# Fitting a nanobody to a fungal EthD domain

The surface this nanobody covers has three parts: neighbouring β-strands from the two ends of the target's chain, a loop leading into the later strand, and the helices alongside. It belongs to an EthD domain-containing protein from the fungus Fonsecaea, and the sequence here may be just one domain of that protein.

Target: MTVTQVYVLYKAPHLTADQFKHHYETSHAPLVRELVGDKAELPLLYKRHYVVKQGDAPPAPGVASVDFDAITTLVFRDQAAADKFAEVITRPGNKERAEADSAKFLDLSRGGAVLVETSEKF

Starting nanobody (VHH): QVQLVESGGGLVQAGGSLRLSCAASGSISSFARVGWYRQAPGKQRELVAAITGYPFTHYADSVKGRFTLSRDNAKNTVYLQMNSLKPEDTAVYYCNVVNRGSYWGQGTQVTVSS

Folding the sequences together gives this model.
């Protein structure tokens, strides 16, 4: 059974949305690929969904505000694949590089993993 | 199933430090939420600090800058370093892991005397 992991992400406060997306696409995602190398299976899916901002208009009364900047979805073949991927990323050396790059574009005090149940049937 | 055992609580003077440990019986996924909650007498259990999926970490405002949450995956252990302790930090501290289920330790008492 596949394993789905979902992250809710907030950009670092000093970045624009475009700078956030640029860093994620050109630095962080390639770094994750590099750190994994051939040591673990790549996820079946690694999608980054960026929230489209509609300017500075306040939210309509009674509507909960959406203030995160992106959702990332990873899908793994099974739990063992997900665990191995995480183990490789968190090895000494890899961990420091991943954390340093994350701090450049993420507000690590907000968001994080969202535990989900996944349903695909119609 | 994961079994969680807390240790490191005790009595300490205000301004002092304690380090809490939470040993897990098995491997904890880096995706799992791990952290510490506390409950003072007559109050509801409140979040102190959590790793909300590597590498994201959240601290309650009341402990930010004084407490540091860390994790040693090789030892399956989560740590809470508590510095500059105040009497209002007095509580039973519980380790929590959330993955496909929610798992709690039995708690360790921290008492900060003025």
């Amino acid at each position: 059974m596949t394993v789905t992991q979902v992250y809710v992400l907030y950009k670092a406060p000093h970045l624009t949305a475009d700078q956030f997306k640029h860093h994620y696409e050109t630095s962080h995602a390639p770094l994750v690929r590099e750190l994994v190398g051939d040591k673990a299976e790549l996820p079946l899916l690694y999608k980054r969904h960026y929230v489209v901002k509609q300017g500075d208009a306040p939210p309509a009364p009674g509507v909960a505000s959406v203030d995160f900047d992106a959702i990332t979805t990873l899908v793994f073949r099974d739990q063992a694949a997900a665990d191995k991927f995480a183990e490789v990323i968190t090895r000494p050396g890899n961990k420091e590089r991943a954390e340093a790059d994350s701090a450049k574009f993420l507000d690590l005090s907000r968001g994080g993993a969202v535990l989900v149940e996944t349903s695909e049937k119609f | 199933q994961v079994q969680l055992v807390e240790s490191g609580g005790g009595l300490v003077q205000a301004g002092g430090s304690l380090r809490l440990s939470c040993a897990a019986s098995g491997s904890i996924s880096s995706f799992a939420r791990v952290g510490w909650y506390r409950q003072a007498p007559g109050k509801q259990r409140e979040l102190v600090a959590a790793i909300t999926g590597y590498p994201f970490t959240h601290y309650a405002d009341s402990v930010k800058g004084r407490f540091t949450l860390s994790r040693d995956n090789a030892k399956n252990t989560v740590y809470l370093q508590m510095n500059s302790l105040k009497p209002e930090d007095t509580a039973v501290y519980y380790c929590n892991v959330v993955n496909r289920g929610s798992y709690w330790g039995q708690g360790t008492q921290v008492t900060v005397s003025s």

Every structure is a prediction, and every effect on binding comes from computation rather than experiment. Residues are numbered sequentially along each chain, not by an antibody scheme. Each round edits the baseline, meaning the best design so far. At the outset, the nanobody cannot be placed on the target with confidence.

## 1. What does T52F do in CDR2?

The modelled interface improves greatly, and T52F enters the baseline. The nanobody now has a credible position, with its F52 forming a backbone-to-backbone hydrogen bond to target A113 on a strand. Threonine could make that bond too, so the likelier benefit is the large hydrophobic ring helping to seat the loop.

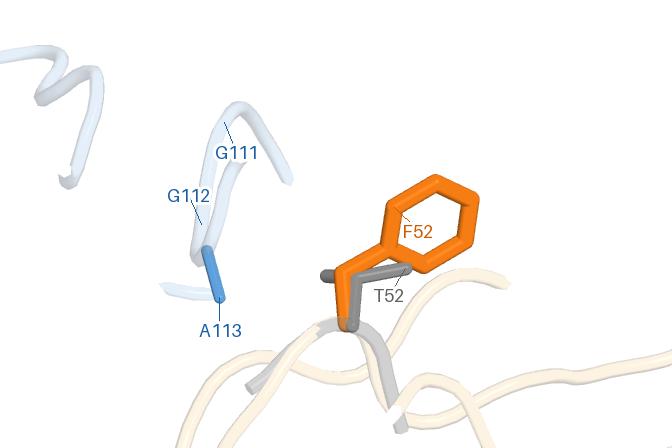
T52F beside target G111, G112 and A113, with the old side chain in gray, the new one in orange and target residues in blue. Only one of the repeated predictions is pictured each time, with dashes for its possible hydrogen bonds; some don't hold up in repeat predictions, and the text doesn't count them.

## 2. How does F56Y fare in the same loop?

Computed binding drops sharply, and the baseline keeps F56. That ring lies against target Y7, L9, L106, L108, G111 and G112, a largely nonpolar patch. With tyrosine, no reliable pose emerges. In this particular arrangement, the added hydroxyl may lack room or a hydrogen-bonding partner.

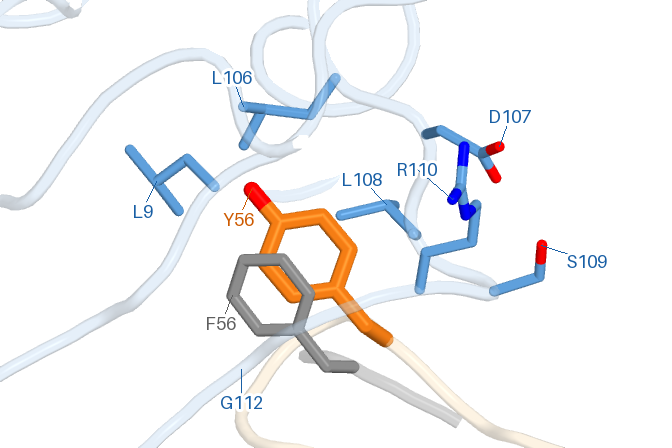
F56Y laid onto the earlier design's pose, with target L9, the L106–R110 stretch and G112.

## 3. What happens with F52I, P55I and V98Q together?

The trio is expected to hurt badly and is dropped. In the baseline's CDR2, F52 bonds to the backbone of target A113 and P55 rests on target L108, while V98 in CDR3 meets target L115. The variant has no dependable placement. Losing a ring, freeing a proline-constrained backbone and making a hydrophobic contact polar are all possible costs that this round cannot separate.

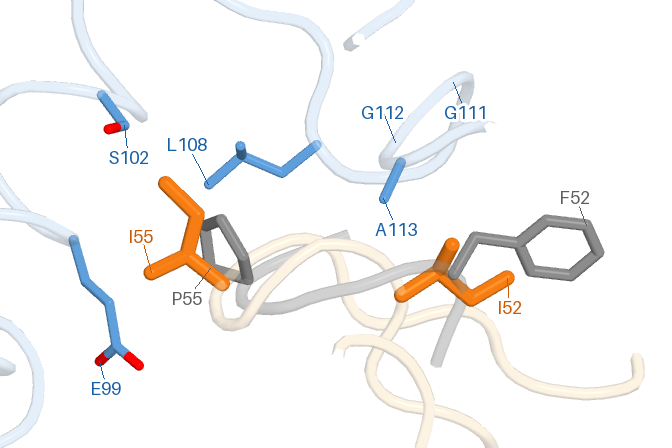
F52I and P55I with target E99, S102, L108 and G111–A113.

## 4. What comes of H58Y in CDR2?

The modelled interface deteriorates severely, so histidine stays. Binder H58 lies along target S109, R110 and G111 and hydrogen-bonds to the G111 backbone. With tyrosine, the binding position becomes uncertain. The longer side chain probably cannot put its polar group where histidine's ring nitrogen sits.

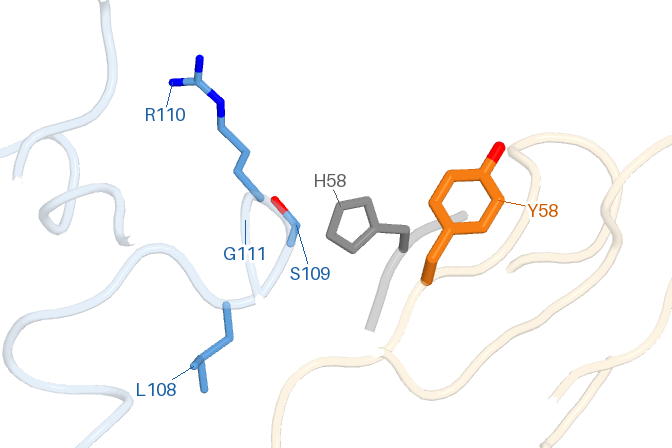
H58Y next to the target loop from L108 to G111.

## 5. How do F31I and Y54T work as a pair?

Computed binding falls a long way, and the pair is set aside. In CDR1, F31 covers target Q5, V6, Y7 and A113–L115. In CDR2, Y54 leans on target T90, K95 and E99, hydrogen-bonding to E99 and the K95 backbone. Removing both rings leaves no trustworthy pose, though neither edit can be blamed individually.

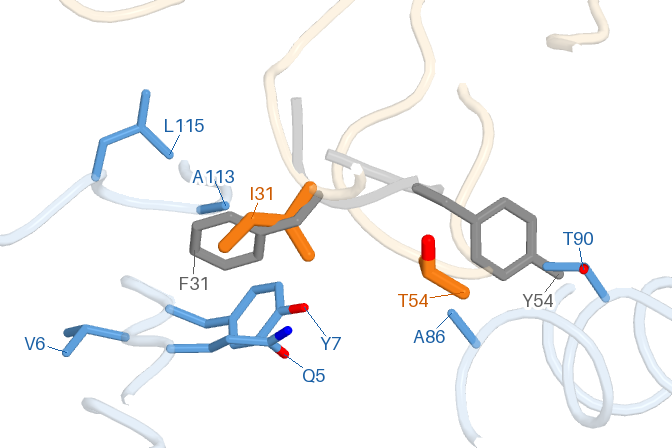
F31I and Y54T with target Q5–Y7, A86, T90, A113 and L115.

## 6. What about F31I with Y54F and T57I?

This combination is expected to help a great deal, and all three edits join the baseline. Binder I31 covers less of the strands than phenylalanine does, touching target Q5, A113 and L115. F54 gives up tyrosine's hydrogen bonds but keeps its neighbours and adds target I89 and A98. In CDR2, I57 retains threonine's backbone bond to target L108.

Since F31I also appears in round 5, the contrast lies at binder positions 54 and 57. A nonpolar ring may suit the helical surface, but no single edit can claim the gain.

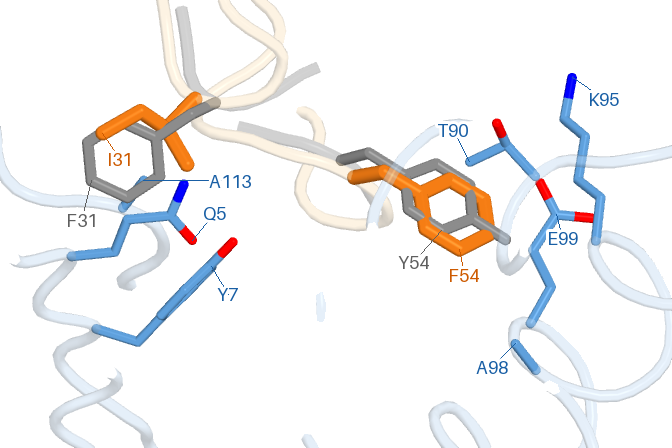
Y54F and F31I with target Q5, Y7, T90, K95, A98, E99 and A113.

## 7. What does P55I do on its own?

Computed binding goes up, and the edit is kept. This CDR2 position trades proline's contact with target L108 for isoleucine's with target A98, and the pose shifts. In CDR1, I31 gains target V114, and R33 forms hydrogen bonds to the backbone of target S109 and G111. Meanwhile, binder F52 loses its bond to A113, and F54 leaves I89 and K95.

Releasing the proline plausibly lets CDR2 settle differently. The result also suggests that P55I is not, by itself, the trouble in round 3.

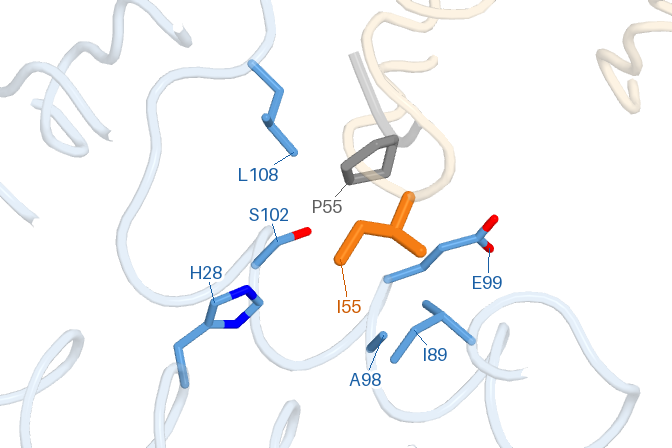
P55I with target H28, I89, A98, E99, S102 and L108.

## 8. Where does I31T take CDR1?

The modelled interface gets much worse, and I31 remains. Isoleucine sits across target Q5, A113, V114 and L115, whereas the threonine variant cannot be positioned reliably. Both side chains are β-branched, but threonine is smaller and carries a hydroxyl, probably a poor match for this mostly hydrophobic strand surface.

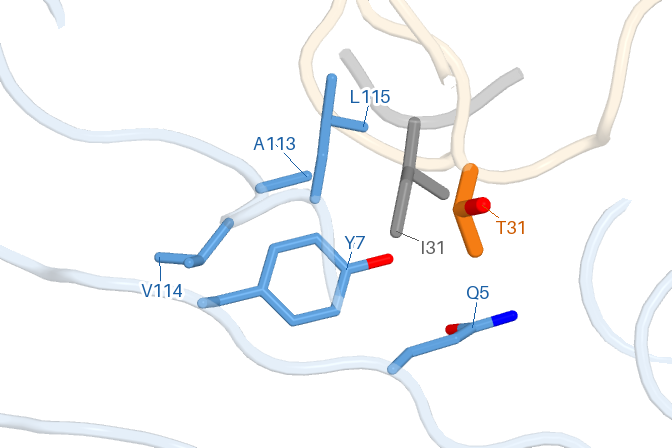
I31T with target Q5, Y7 and A113–L115.

## 9. What is the effect of I31F, F52V and F54Y?

Together they are expected to hurt heavily, and none is carried forward. In the baseline, I31 lies on the target's strands, F52 now nestles against target Y7, L9, L108, G111 and G112, and F54 meets target A86 and T90. The variant yields no convincing pose. Two edits restore starting residues, while valine removes much of the bulk at position 52, but their effects are not isolated.

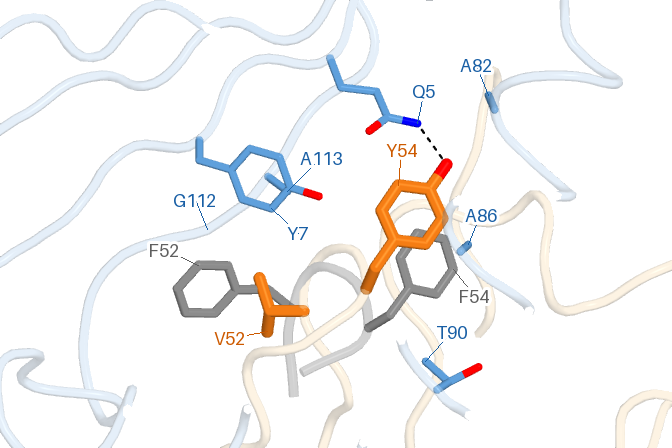
F52V and F54Y with target Q5, Y7, A82, A86, T90, G112 and A113.

## 10. How does N99D play out in CDR3?

The modelled interface improves, so the baseline takes on D99. The asparagine has no consistent contact with the target, and the aspartate only grazes target V114. These contacts do not explain the gain. The new negative charge might influence the loop's shape or longer-range electrostatics.

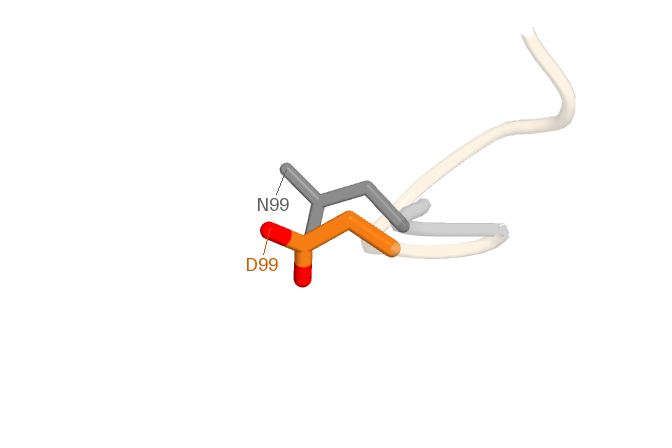
N99D, with no target residue close enough to be drawn.

## 11. What does F56Y do on this baseline?

Computed binding is essentially unchanged, and F56 stays. Either ring contacts target Y7, S102, L106 and L108, and tyrosine adds a hydrogen bond to target H28. The ring's surroundings have changed since round 2, and the hydroxyl now has a partner. That bond may only just repay the cost of taking the hydroxyl out of water.

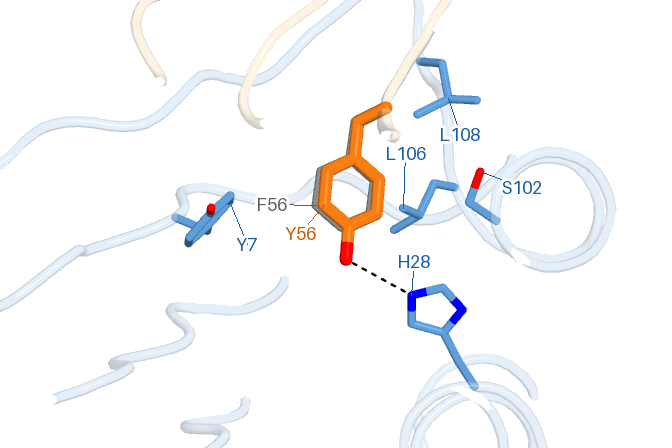
F56Y with target Y7, H28, S102, L106 and L108.

## 12. What follows from A32N in CDR1?

Computed binding plunges, and the edit is discarded. Binder A32 only brushes target A113, yet asparagine leaves the nanobody without a well-defined placement. So light a contact says little about the cause. A larger polar side chain may crowd the strand or disturb CDR1 itself.

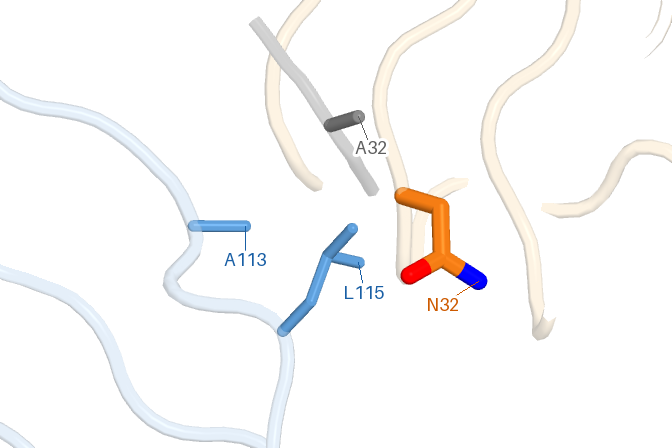
A32N near target A113 and L115.

## 13. What if F56Y comes with R100G?

The pair is expected to help, and both edits enter the baseline. Binder Y56 again keeps the ring's contacts and bonds to target H28, while F52 loses touch with target L108. In CDR3, R100 has no lasting target contact, and glycine just skims V114.

F56Y alone makes no real difference on the same baseline, which points to R100G, at least alongside Y56. The contacts offer little explanation, though added flexibility or the loss of a positive charge could matter.

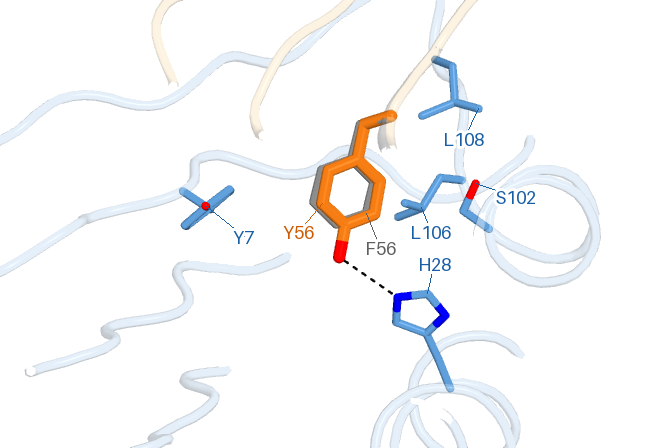
F56Y with target Y7, H28, S102, L106 and L108.

## 14. How do R33Y and H58N affect the design?

The modelled interface deteriorates drastically, and the baseline stands. In CDR1, R33 lies against target R110 and hydrogen-bonds to the backbone from L108 through G111. In CDR2, H58 rests on target L108 and S109. With both replaced, the pose is no longer credible. Tyrosine cannot reproduce arginine's fan of hydrogen-bond donors, a plausible cause, although H58N may contribute.

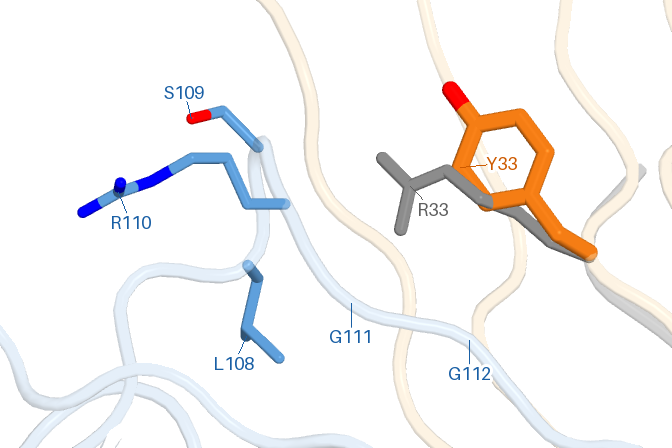
R33Y laid onto the earlier design's pose, beside target L108–G112.

## 15. What does Y56S change in CDR2?

Computed binding goes down steeply, so Y56 is retained. Tyrosine contacts target Y7, S102, L106 and L108 and bonds to H28, while serine manages only a glancing touch on L108. Binder I55 picks up target E99, but R33 loses its bonds to L108 and R110 and its packing against R110. A hydroxyl without the ring apparently neither fills this space nor reaches H28.

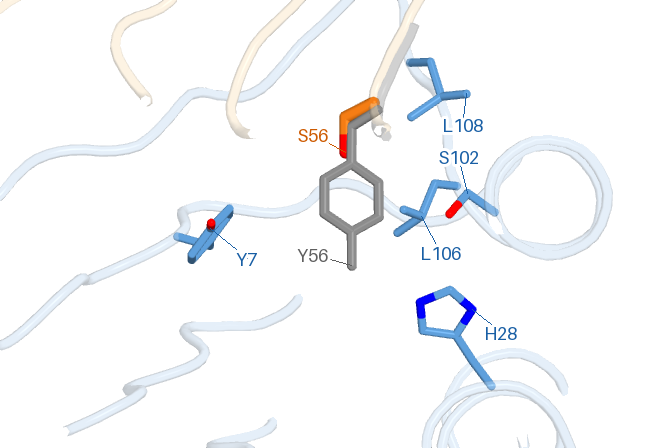
Y56S with target Y7, H28, S102, L106 and L108.

## 16. And F52I by itself?

The edit is expected to hurt and is not adopted. Isoleucine keeps this CDR2 position's contacts with target Y7, G111 and G112, but swaps L9 for A113. Binder R33 again loses its bonds to L108 and R110, along with the R110 packing. Being hydrophobic seems insufficient here. A flat ring probably fits better over the glycines while also reaching L9.

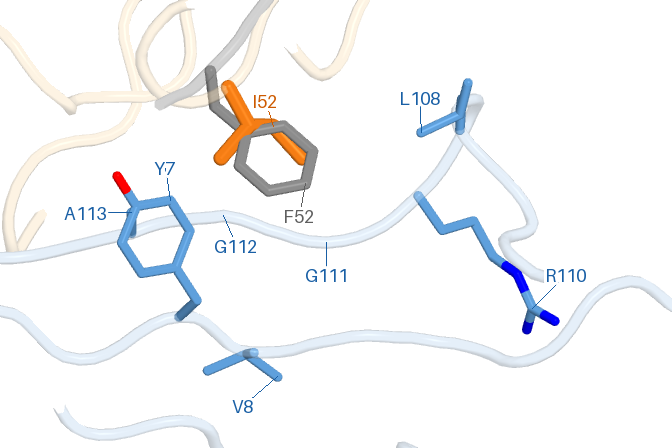
F52I with target Y7, V8, L108 and R110–A113.

## 17. What do S29G, I31L and Y56F add up to?

The modelled interface deteriorates, and the baseline is left as it is. In CDR1, glycine loses S29's contact with target L115, while L31 touches the same residues as isoleucine. In CDR2, F56 keeps the ring's contacts but not the H28 bond, and F52 regains target L108. The two rings perform alike in round 11, which casts some suspicion on the CDR1 edits without settling the matter.

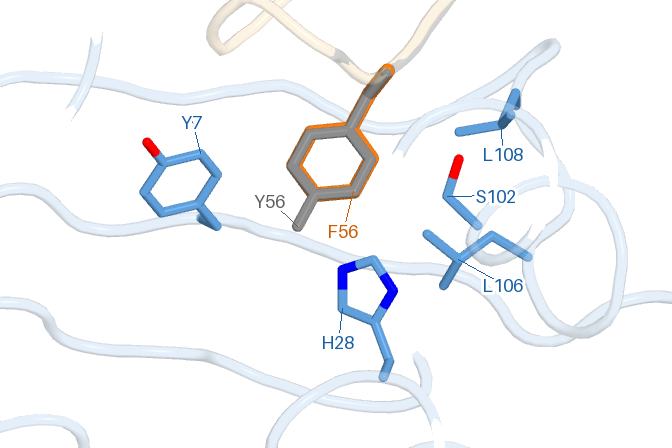
Y56F with target Y7, H28, S102, L106 and L108.

## 18. Where do F52V and Y56F lead?

Computed binding goes far down, and neither CDR2 edit is kept. The baseline's F52 covers target Y7, L9, G111 and G112, and its Y56 bonds to target H28, but the variant cannot be docked with any certainty. Valine is the likelier cause, since every design that replaces F52 fares worse, though it is never tested alone.

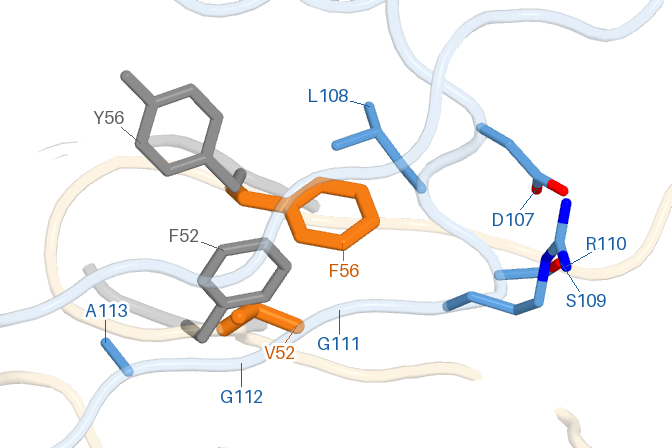
Y56F and F52V laid onto the earlier design's pose, with target D107–A113.

## What this target wants from a binder

The best design comes from round 13 and carries F31I, T52F, Y54F, P55I, F56Y, T57I, N99D and R100G. Its interface is confidently predicted, and its computed binding is far above that of the start.

Final nanobody: QVQLVESGGGLVQAGGSLRLSCAASGSISSIARVGWYRQAPGKQRELVAAIFGFIYIHYADSVKGRFTLSRDNAKNTVYLQMNSLKPEDTAVYYCNVVDGGSYWGQGTQVTVSS

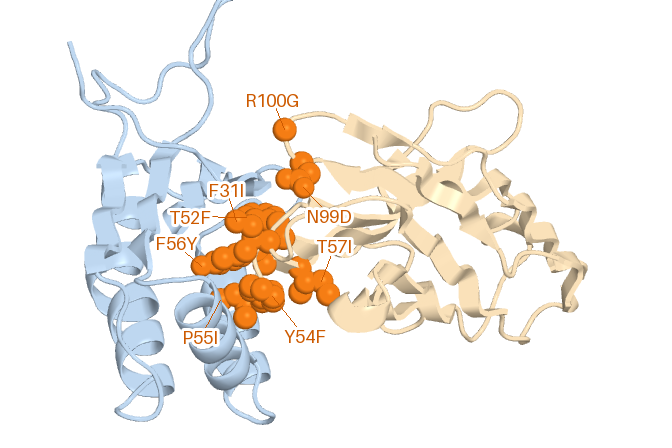
The final complex, with the target in pale blue, the binder in pale orange and the side chains that differ from the start as orange spheres.

The predictions favor an interface carried by CDR2 and CDR1, with aromatic rings at binder positions 52 and 56. F52 covers target Y7, L9, G111 and G112, while Y56 sits among Y7, S102, L106 and L108. Its hydroxyl reaches target H28, but brings no clear gain alone and is tolerated only in the later pose.

Around these rings, the models favor hydrophobic side chains. Binder I31 covers the strands at Q5 and A113–L115, with S29 also touching L115. On the helices, F54 meets target A86 and T90, I55 meets I89 and A98, and I57 meets E99. Of those three, only I55 shows its benefit alone.

For the target's L108–G111 loop, the favored partner is binder R33, which supplies hydrogen bonds to the backbone, supported by H58 and framework L47. In CDR3, the predictions prefer D99 and G100, although both make only faint contact.

The changes to avoid, by these predictions, are shrinking the rings at 52 or 56, putting a polar residue at 31, enlarging A32 to asparagine, and replacing R33 and H58 together. Tyrosine at 58 is also disfavored, though it is tried only in the earlier pose.